Q: The target is D,D-heptose 1,7-bisphosphate phosphatase from Ignavibacteria: MKPSSRALFLDRDGTINEEVHFLSSPNEVRLIPGSAKAIREARQHGYKVFIITNQSGIARGYLTEIDLHHVHKRLLHLLAEEEAFIDDIYYCPHHPEAGIPPLNTVCPCRKPKPGMLLKAQEEHGVDLSQSFVIGDRIIDIETGHNAGARSILVLTGYGTTERSQLETSPTAKPEYIAQNLLDAVRYILSLNHQTNRENP

The starting nanobody is: QVQLQESGGGLVQPGGSLRLSCAASGSIGSLIAMGWYRQDPGKGRELVALITDDGRTIYAGSVKGRFTISRDNAKNTVYLEMSSLKPEDTAVYYCNAVLLSRYDDYADFWGQGTQVTVSS

Here is the predicted structure of the unmutated complex.
């Protein structure tokens, strides 16, 4: 049995950067205010930070993996300018119905399946039960729960629309609903002050 | 419940032009993008052109400079202007609409397809 790290698993679009649908060019990357500070604060408190993102635009032919690489380089550059760093980026290029072979396939990595989190656990020694998924969509909440992790909804991106749908949804409630990523991280860090006071 | 009605396909000589149209109706309040795919027999559908709700366009490399996608927001209709047509453009062309989906990133709806044939 080896030591395990706690982690934050962040959705990309609508959580870290502004949602522009099928983001395909570095020129389109805009950080949501406070995202870099949130990531920096989480890392300063011992959390590993990962990005998990469905990128069905690749299966759909809207962008290539090379385009995605350039988008991610720009995103990481903008974060690094504020001393915020990402431990790894996981993405799913597939879609079970839309797109062309070989990417129009059922896969283990597409949210709400937990495959990207399980891969991070294997590769980085993450303790998922002590980790959080943070995103602006119900699918992110479900991904966290499917992996045995905790979950937080942010109200940036699609979060306000998704929050309304939670009230009629038969499933998955986030542990906390945060105004933005910084608020989510500060909630998480406040739990450390409470020194694991648990309810049954 | 999105309905897509395509029109404008047909037979044309190399170098010719065609205009495809696709009107969307039904529950389209969460529509993110519309576009065109094409398919040869025995192959998957490949993107031809896409236009997003904010007007951004994406073209396949093989049609860039020859095809133009546009949108009439009042009619919820997209058009594909195809010029300088080549025999390689022969395919069934499918209209596609992409909507935001609660249980997936996006939901896709497809038209029934219209045949474009470029032959001398």
């Amino acid at each position: 049995m080896k030591p395990s790290s706690r982690a934050l698993f962040l959705d990309r679009d609508g959580t870290i950067n502004e949602e522009v649908h099928f983001l395909s060019s570095p020129n389109e990357v805009r950080l949501i205010p406070g995202s870099a500070k949130a990531i920096r604060e989480a890392r300063q408190h011992g959390y590993k930070v990962f990005i998990i993102t469905n990128q069905s635009g690749i299966a759909r032919g809207y962008l290539t993996e090379i385009d995605l690489h350039h988008v991610h380089k720009r995103l990481l550059h903008l974060l690094a300018e504020e001393e915020a760093f990402i431990d790894d980026i996981y993405y799913c290029p597939h879609h079970p119905e839309a797109g062309i072979p070989p990417l129009n396939t059922v896969c283990p990595c597409r949210k709400p399946k937990p495959g990207m989190l399980l891969k991070a656990q294997e590769e980085h020694g993450v303790d998922l039960s002590q980790s959080f998924v943070i995103g602006d969509r119900i699918i992110d909440i479900e991904t966290g729960h499917n992996a045995g992790a905790r979950s937080i909804l942010v109200l940036t991106g699609y979060g306000t629309t998704e929050r309304s749908q939670l009230e009629t949804s038969p499933t998955a409630k986030p542990e906390y609903i945060a105004q933005n990523l910084l608020d989510a991280v500060r909630y998480i860090l406040s739990l450390n002050h409470q020194t694991n006071r648990e309810n049954p | 419940q999105v309905q897509l009605q395509e029109s404008g396909g047909g037979l044309v000589q190399p170098g010719g032009s065609l205009r495809l149209s696709c009107a969307a109706s039904g529950s389209i309040g969460s529509l993110i993008a519309m576009g065109w795919y094409r398919q040869d027999p025995g192959k998957g559908r490949e993107l031809v052109a896409l236009i997003t709700d904010d007007g951004r366009t994406i073209y396949a490399g093989s049609v860039k400079g020859r095809f133009t996608i546009s949108r009439d927001n009042a009619k919820n209709t997209v058009y594909l202007e195809m010029s300088s047509l080549k025999p390689e453009d022969t395919a069934v062309y499918y209209c596609n609409a992409v909507l935001l989906s609660r249980y997936d990133d996006y939901a896709d709806f497809w038209g029934q397809g219209t045949q474009v044939t470029v032959s001398s």

A: Nothing here is measured in a lab: both the structures and the effects of the swaps are computed predictions.

Q: Numbering sequentially along each chain, should the binder swaps D53E and D108K go into affinity maturation together?

A: No; they are predicted to undermine binding severely. In the starting template, binder Asp53 in CDR2 grazes target His21, and binder Asp108 in CDR3 forms a salt bridge with target Arg60. The variant cannot be placed reliably on the target. Repulsion between lysine and arginine is a plausible cause, but this trial does not separate the swaps.

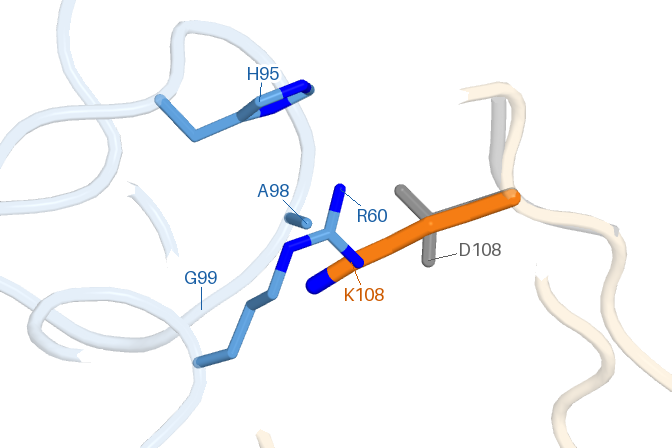
D108K, with the variant laid onto the template's pose, shows the old side chain in gray, the new in orange, and target Arg60, His95, Ala98 and Gly99 in blue. Dashes in these pictures mark polar contacts in a single prediction; some don't hold up in repeat predictions, and the text doesn't count them.

Q: Tighter or looser binding after L100G?

A: Much looser, by prediction. Binder Leu100 in CDR3 rests against target Tyr158, and with glycine no dependable binding arrangement emerges. Removing the side chain probably costs a hydrophobic contact and may also slacken the loop.

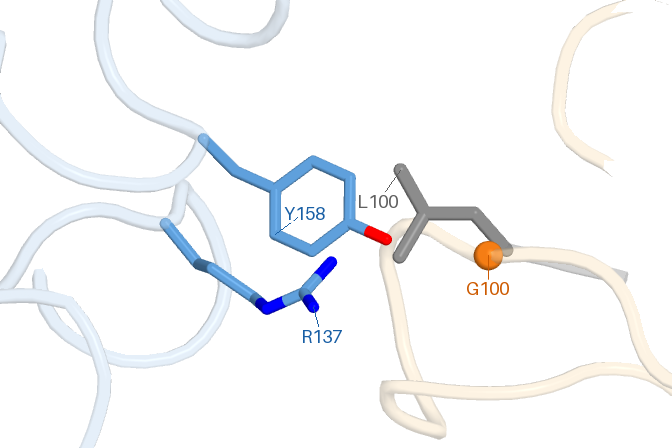
L100G is shown with target Arg137 and Tyr158.

Q: Is the S101D variant worse at binding than the template?

A: No, they are predicted to be comparable, so the template stays. Either residue at this CDR3 position hydrogen-bonds to target Arg137 through its backbone. The added negative charge forms no salt bridge, which may be why it brings no benefit.

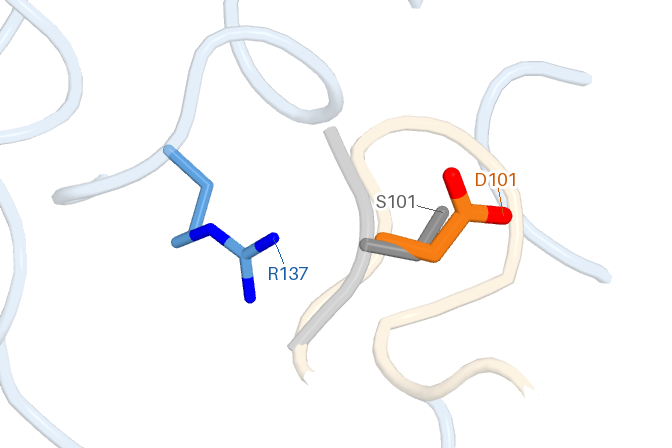
S101D is shown beside target Arg137.

Q: Should D108E be carried forward?

A: No; it seems to weaken modelled binding. Binder Glu108 keeps the salt bridge to target Arg60, but the framework contacts shift. Binder Tyr37 hydrogen-bonds to target Tyr62 instead of the Arg60 backbone, and binder Leu47 leaves target Gly61. The longer acid may fit this patch less well despite having the same charge.

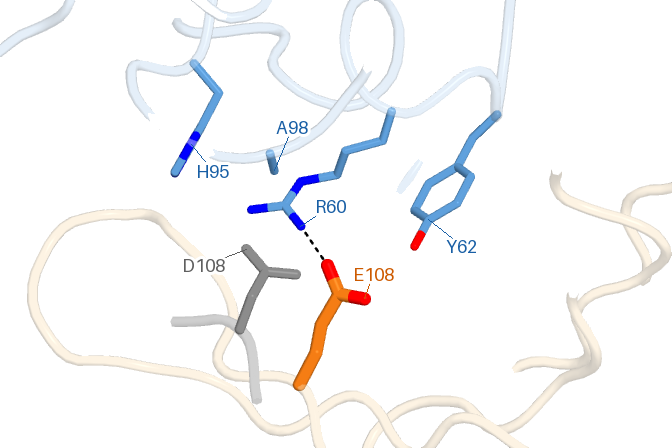
D108E is shown among target Arg60, Tyr62, His95 and Ala98.

Q: Does L100P make binding tighter or looser?

A: Neither, really, in the prediction, and leucine stays. Binder Pro100 still lies against target Tyr158. Unlike glycine, proline offers a nonpolar ring, which seems an adequate substitute against the aromatic side chain.

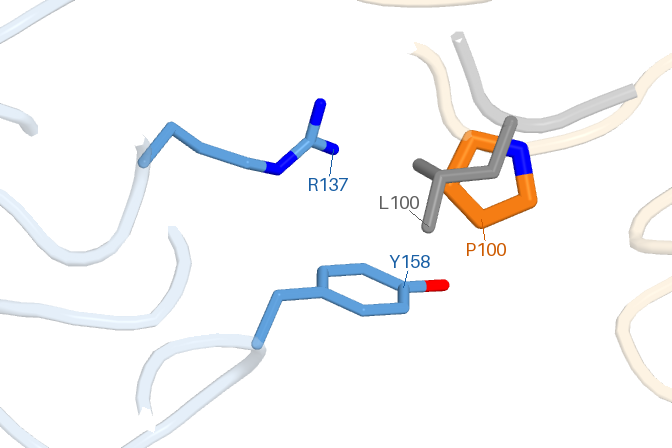
L100P appears with target Arg137 and Tyr158.

Q: Does the I32H variant bind worse than the template?

A: Yes, it is predicted to be worse. Binder Ile32 in CDR1 sits against target His21, and so does the new histidine, while binder Tyr37 adds contact with target Arg60. These contacts do not explain the decline.

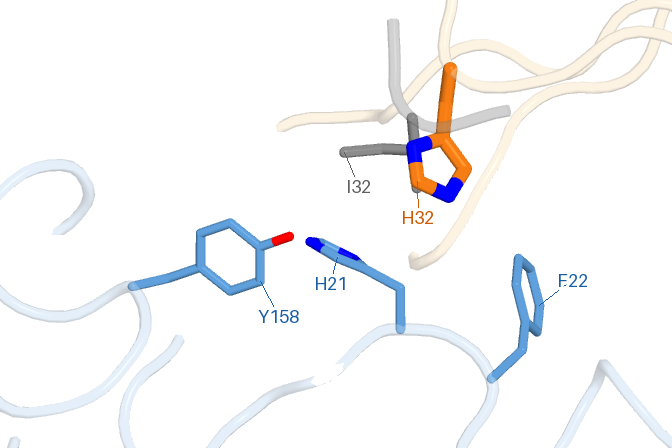
I32H is shown with target His21, Phe22 and Tyr158.

Q: Should R102G and Y106F go forward as a pair?

A: No; together these CDR3 swaps are expected to undermine binding. Binder Arg102 lies against target Ile138 and Gln165, whereas glycine only skims that area. Binder Phe106 keeps the tyrosine's contact with target Phe22, but binder Ile58 loses target Tyr62. Reduced packing may be the cost, though neither swap can be blamed alone.

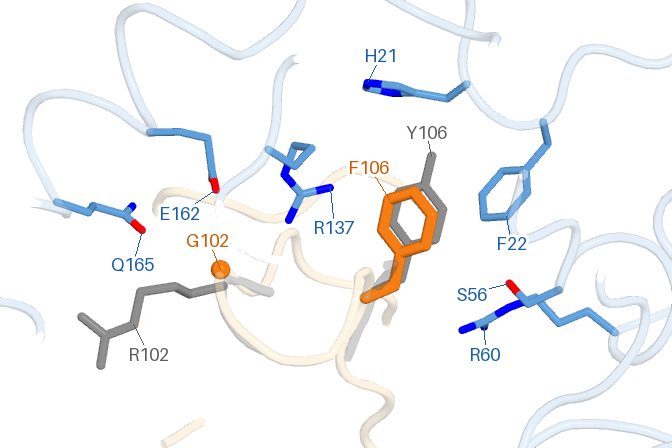
R102G and Y106F appear with target residues including Phe22, Arg60, Arg137 and Gln165.

Q: Tighter or looser after I32P?

A: Looser, as modelled. Binder Pro32 still meets target His21. Elsewhere, binder Asp105 gains a hydrogen bond to target Ser56, and binder Leu47 loses target Gly61. Since histidine also falls short here, isoleucine's particular shape may matter, although the contacts leave that open.

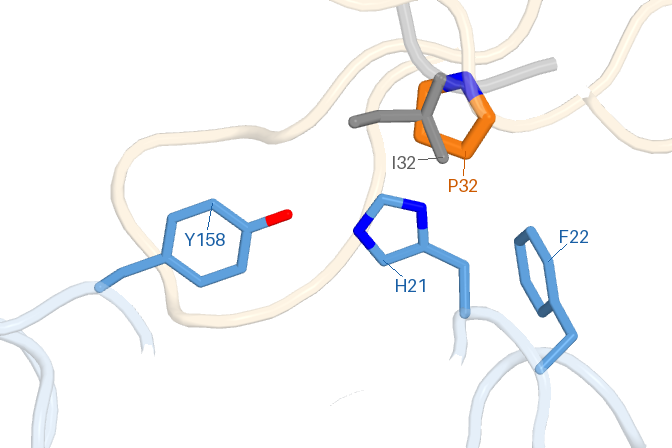
I32P appears beside target His21, Phe22 and Tyr158.

Q: Is the variant with R56D and L100S worse than the template?

A: Yes, its predicted binding is worse. Binder Arg56 in CDR2 hydrogen-bonds to the backbone of target Val20, His21 and Phe22 and forms a salt bridge with target Glu28. Aspartate, shorter and charged like that glutamate, holds no lasting contact. Binder Ser100 still touches target Tyr158 and adds a hydrogen bond to it. Losing the arginine's network is a likely cause, but the serine could contribute.

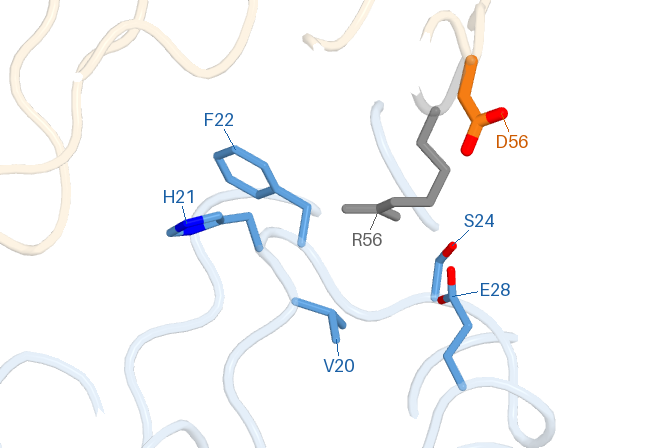
R56D is shown with target Val20, His21, Phe22, Ser24 and Glu28.

Q: Should R102L and D104T go into affinity maturation?

A: Yes; they are predicted to boost binding greatly, and this variant becomes the template. In CDR3, binder Leu102 keeps the arginine's contact with target Gln165 but not Ile138. Binder Thr104 makes a backbone hydrogen bond to target Arg110 in place of the aspartate's salt bridge.

Elsewhere, binder Ile32 reaches target Phe22, binder Tyr37 meets target Ala98, and binder Arg45 pairs backbone to backbone with target Gly99, while binder Arg56 lets go of target Val20. The nanobody may be settling into a better overall fit, but neither swap can take the credit alone.

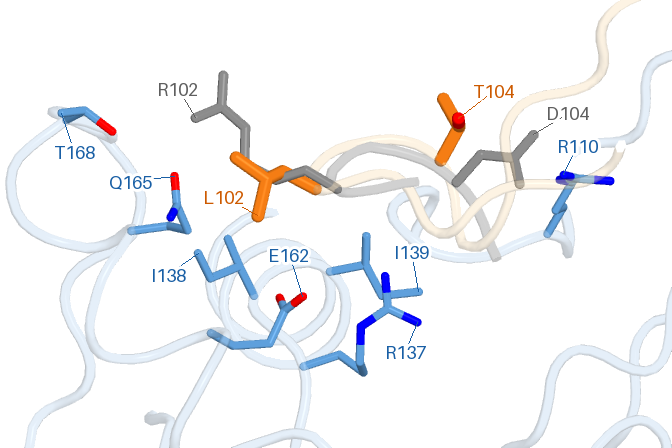
R102L and D104T are shown with target residues including Arg110, Arg137, Ile138 and Gln165.

Q: Tighter or looser binding after T52L?

A: Tighter, by prediction, so it joins the template. Binder Thr52 in CDR2 has no consistent partner, whereas leucine reaches target Phe22. Binder Arg56 also regains its hydrogen bond to the backbone of target Val20. The larger hydrophobic side chain plausibly fills unused space beside the phenyl ring.

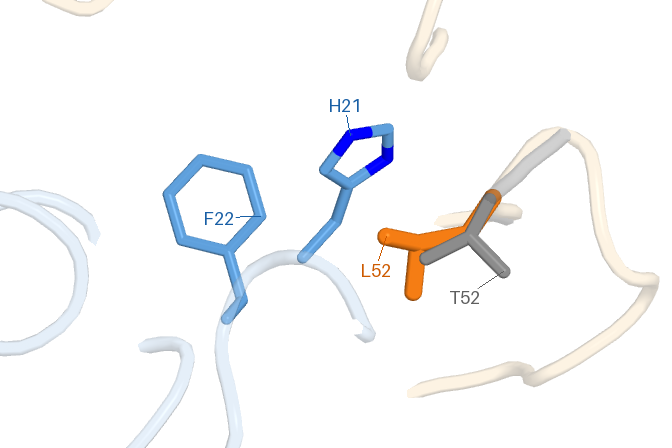
T52L is shown beside target His21 and Phe22.

Q: Is the Y106L variant a worse binder than this template?

A: No, computed binding is comparable, and tyrosine stays. Either residue rests on target Phe22, suggesting that binder position 106 needs nonpolar bulk more than an aromatic ring. New contacts, including a hydrogen bond from binder Asp53 to target His21, bring no clear gain.

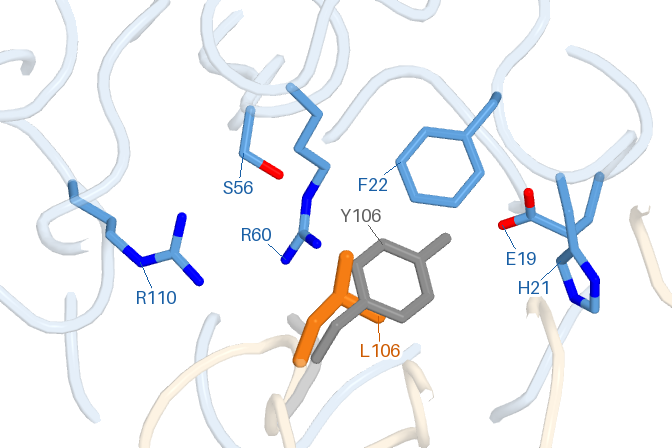
Y106L appears with target residues including His21, Phe22, Ser56 and Arg60.

Q: Should L100I be carried forward?

A: It is optional; predicted binding seems unaffected, and the template keeps leucine. Isoleucine is similarly sized and hydrophobic, and it preserves the contact with target Tyr158. A salt bridge appears between binder Asp105 and target Arg110 without a net benefit.

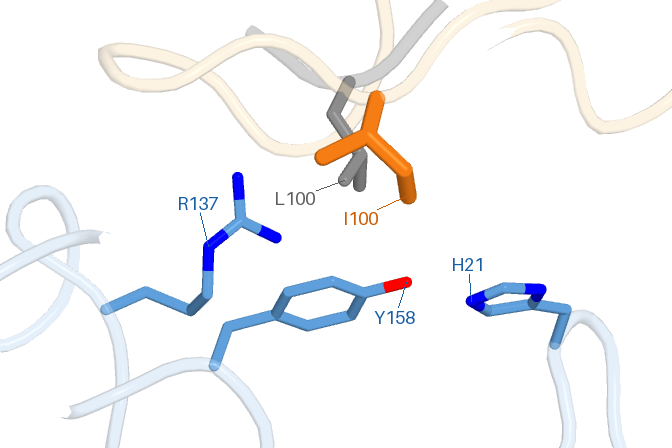
L100I is shown with target His21, Arg137 and Tyr158.

Q: Does L100Q tighten or loosen binding?

A: It loosens modelled binding, so leucine stays. Binder Gln100 keeps contact with target Tyr158 and adds a hydrogen bond to it. However, binder Tyr37 loses target Ala98, and binder Arg45 and Asp108 lose hydrogen bonds to target Gly99 and His95, respectively. The new bond may not repay those losses and the cost of taking a polar amide out of water.

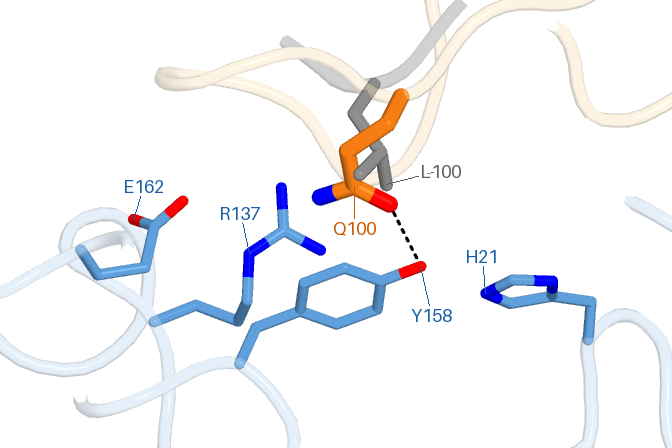
L100Q appears with target His21, Arg137, Tyr158 and Glu162.

Q: Is the S101G variant worse at binding than the template?

A: No, it is predicted to be better, and it becomes the template. Binder Gly101 keeps the backbone hydrogen bond to target Arg137, while binder Asp105 trades a hydrogen bond to target Asn54 for a salt bridge with target Arg110. Serine and aspartate make the same backbone bond, so glycine's advantage may be freedom for the loop to adjust.

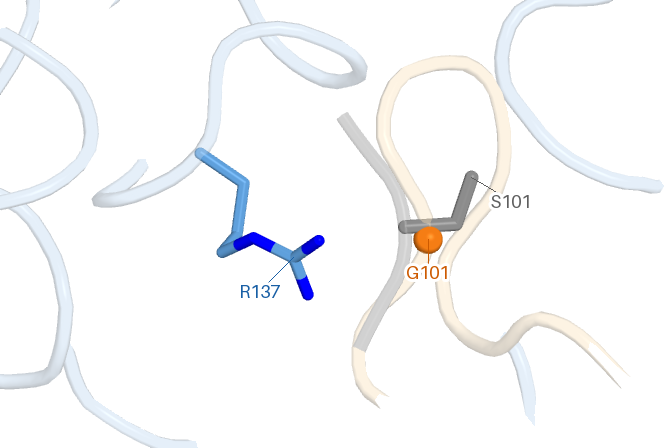
S101G is shown beside target Arg137.

Q: Which design comes out best overall?

A: The one carrying T52L, S101G, R102L and D104T, which is predicted to bind far better than the start and has a confidently modelled interface: QVQLQESGGGLVQPGGSLRLSCAASGSIGSLIAMGWYRQDPGKGRELVALILDDGRTIYAGSVKGRFTISRDNAKNTVYLEMSSLKPEDTAVYYCNAVLLGLYTDYADFWGQGTQVTVSS

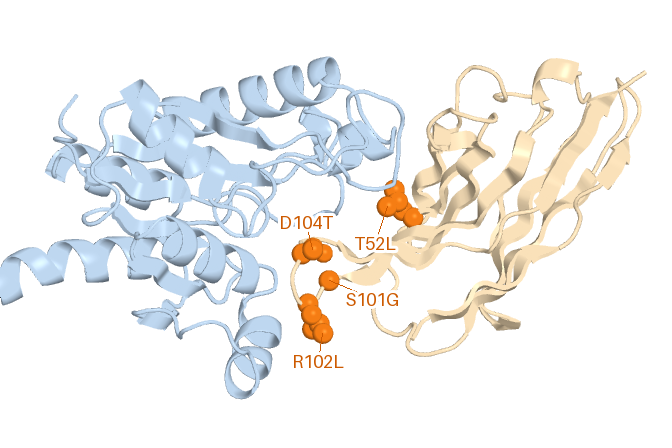
The whole final complex shows the target in pale blue and the binder in pale orange, with side chains that differ from the start as orange spheres.

Q: What does this target want from a binder?

A: The predictions favor hydrophobic side chains against the target's aromatic loop residues. Binder Leu52, Val98 and Tyr106 cover target Phe22, with leucine also tolerated at 106. Binder Leu47, Leu50 and Ile58 cover target Tyr62, and binder Ile32 meets target His21. Target Tyr158 accepts leucine, isoleucine or proline at binder position 100.

Around these patches, the favored design pairs binder Arg56 with target Glu28, binder Asp108 with target Arg60, and binder Asp105 with target Arg110. The CDR3 backbone holds target Arg137, with glycine preferred at binder position 101 and binder Leu102 and Thr104 favored as a pair. Framework Tyr37, Arg45 and Trp110 extend the interface along target Glu97 to Gly99.

On the binder, the predictions argue against glycine or glutamine at 100, histidine or proline at 32, and a longer acid at 108. Charge reversal at 56 or 108, serine at 100 and glycine at 102 also look risky, though each appears only alongside another swap.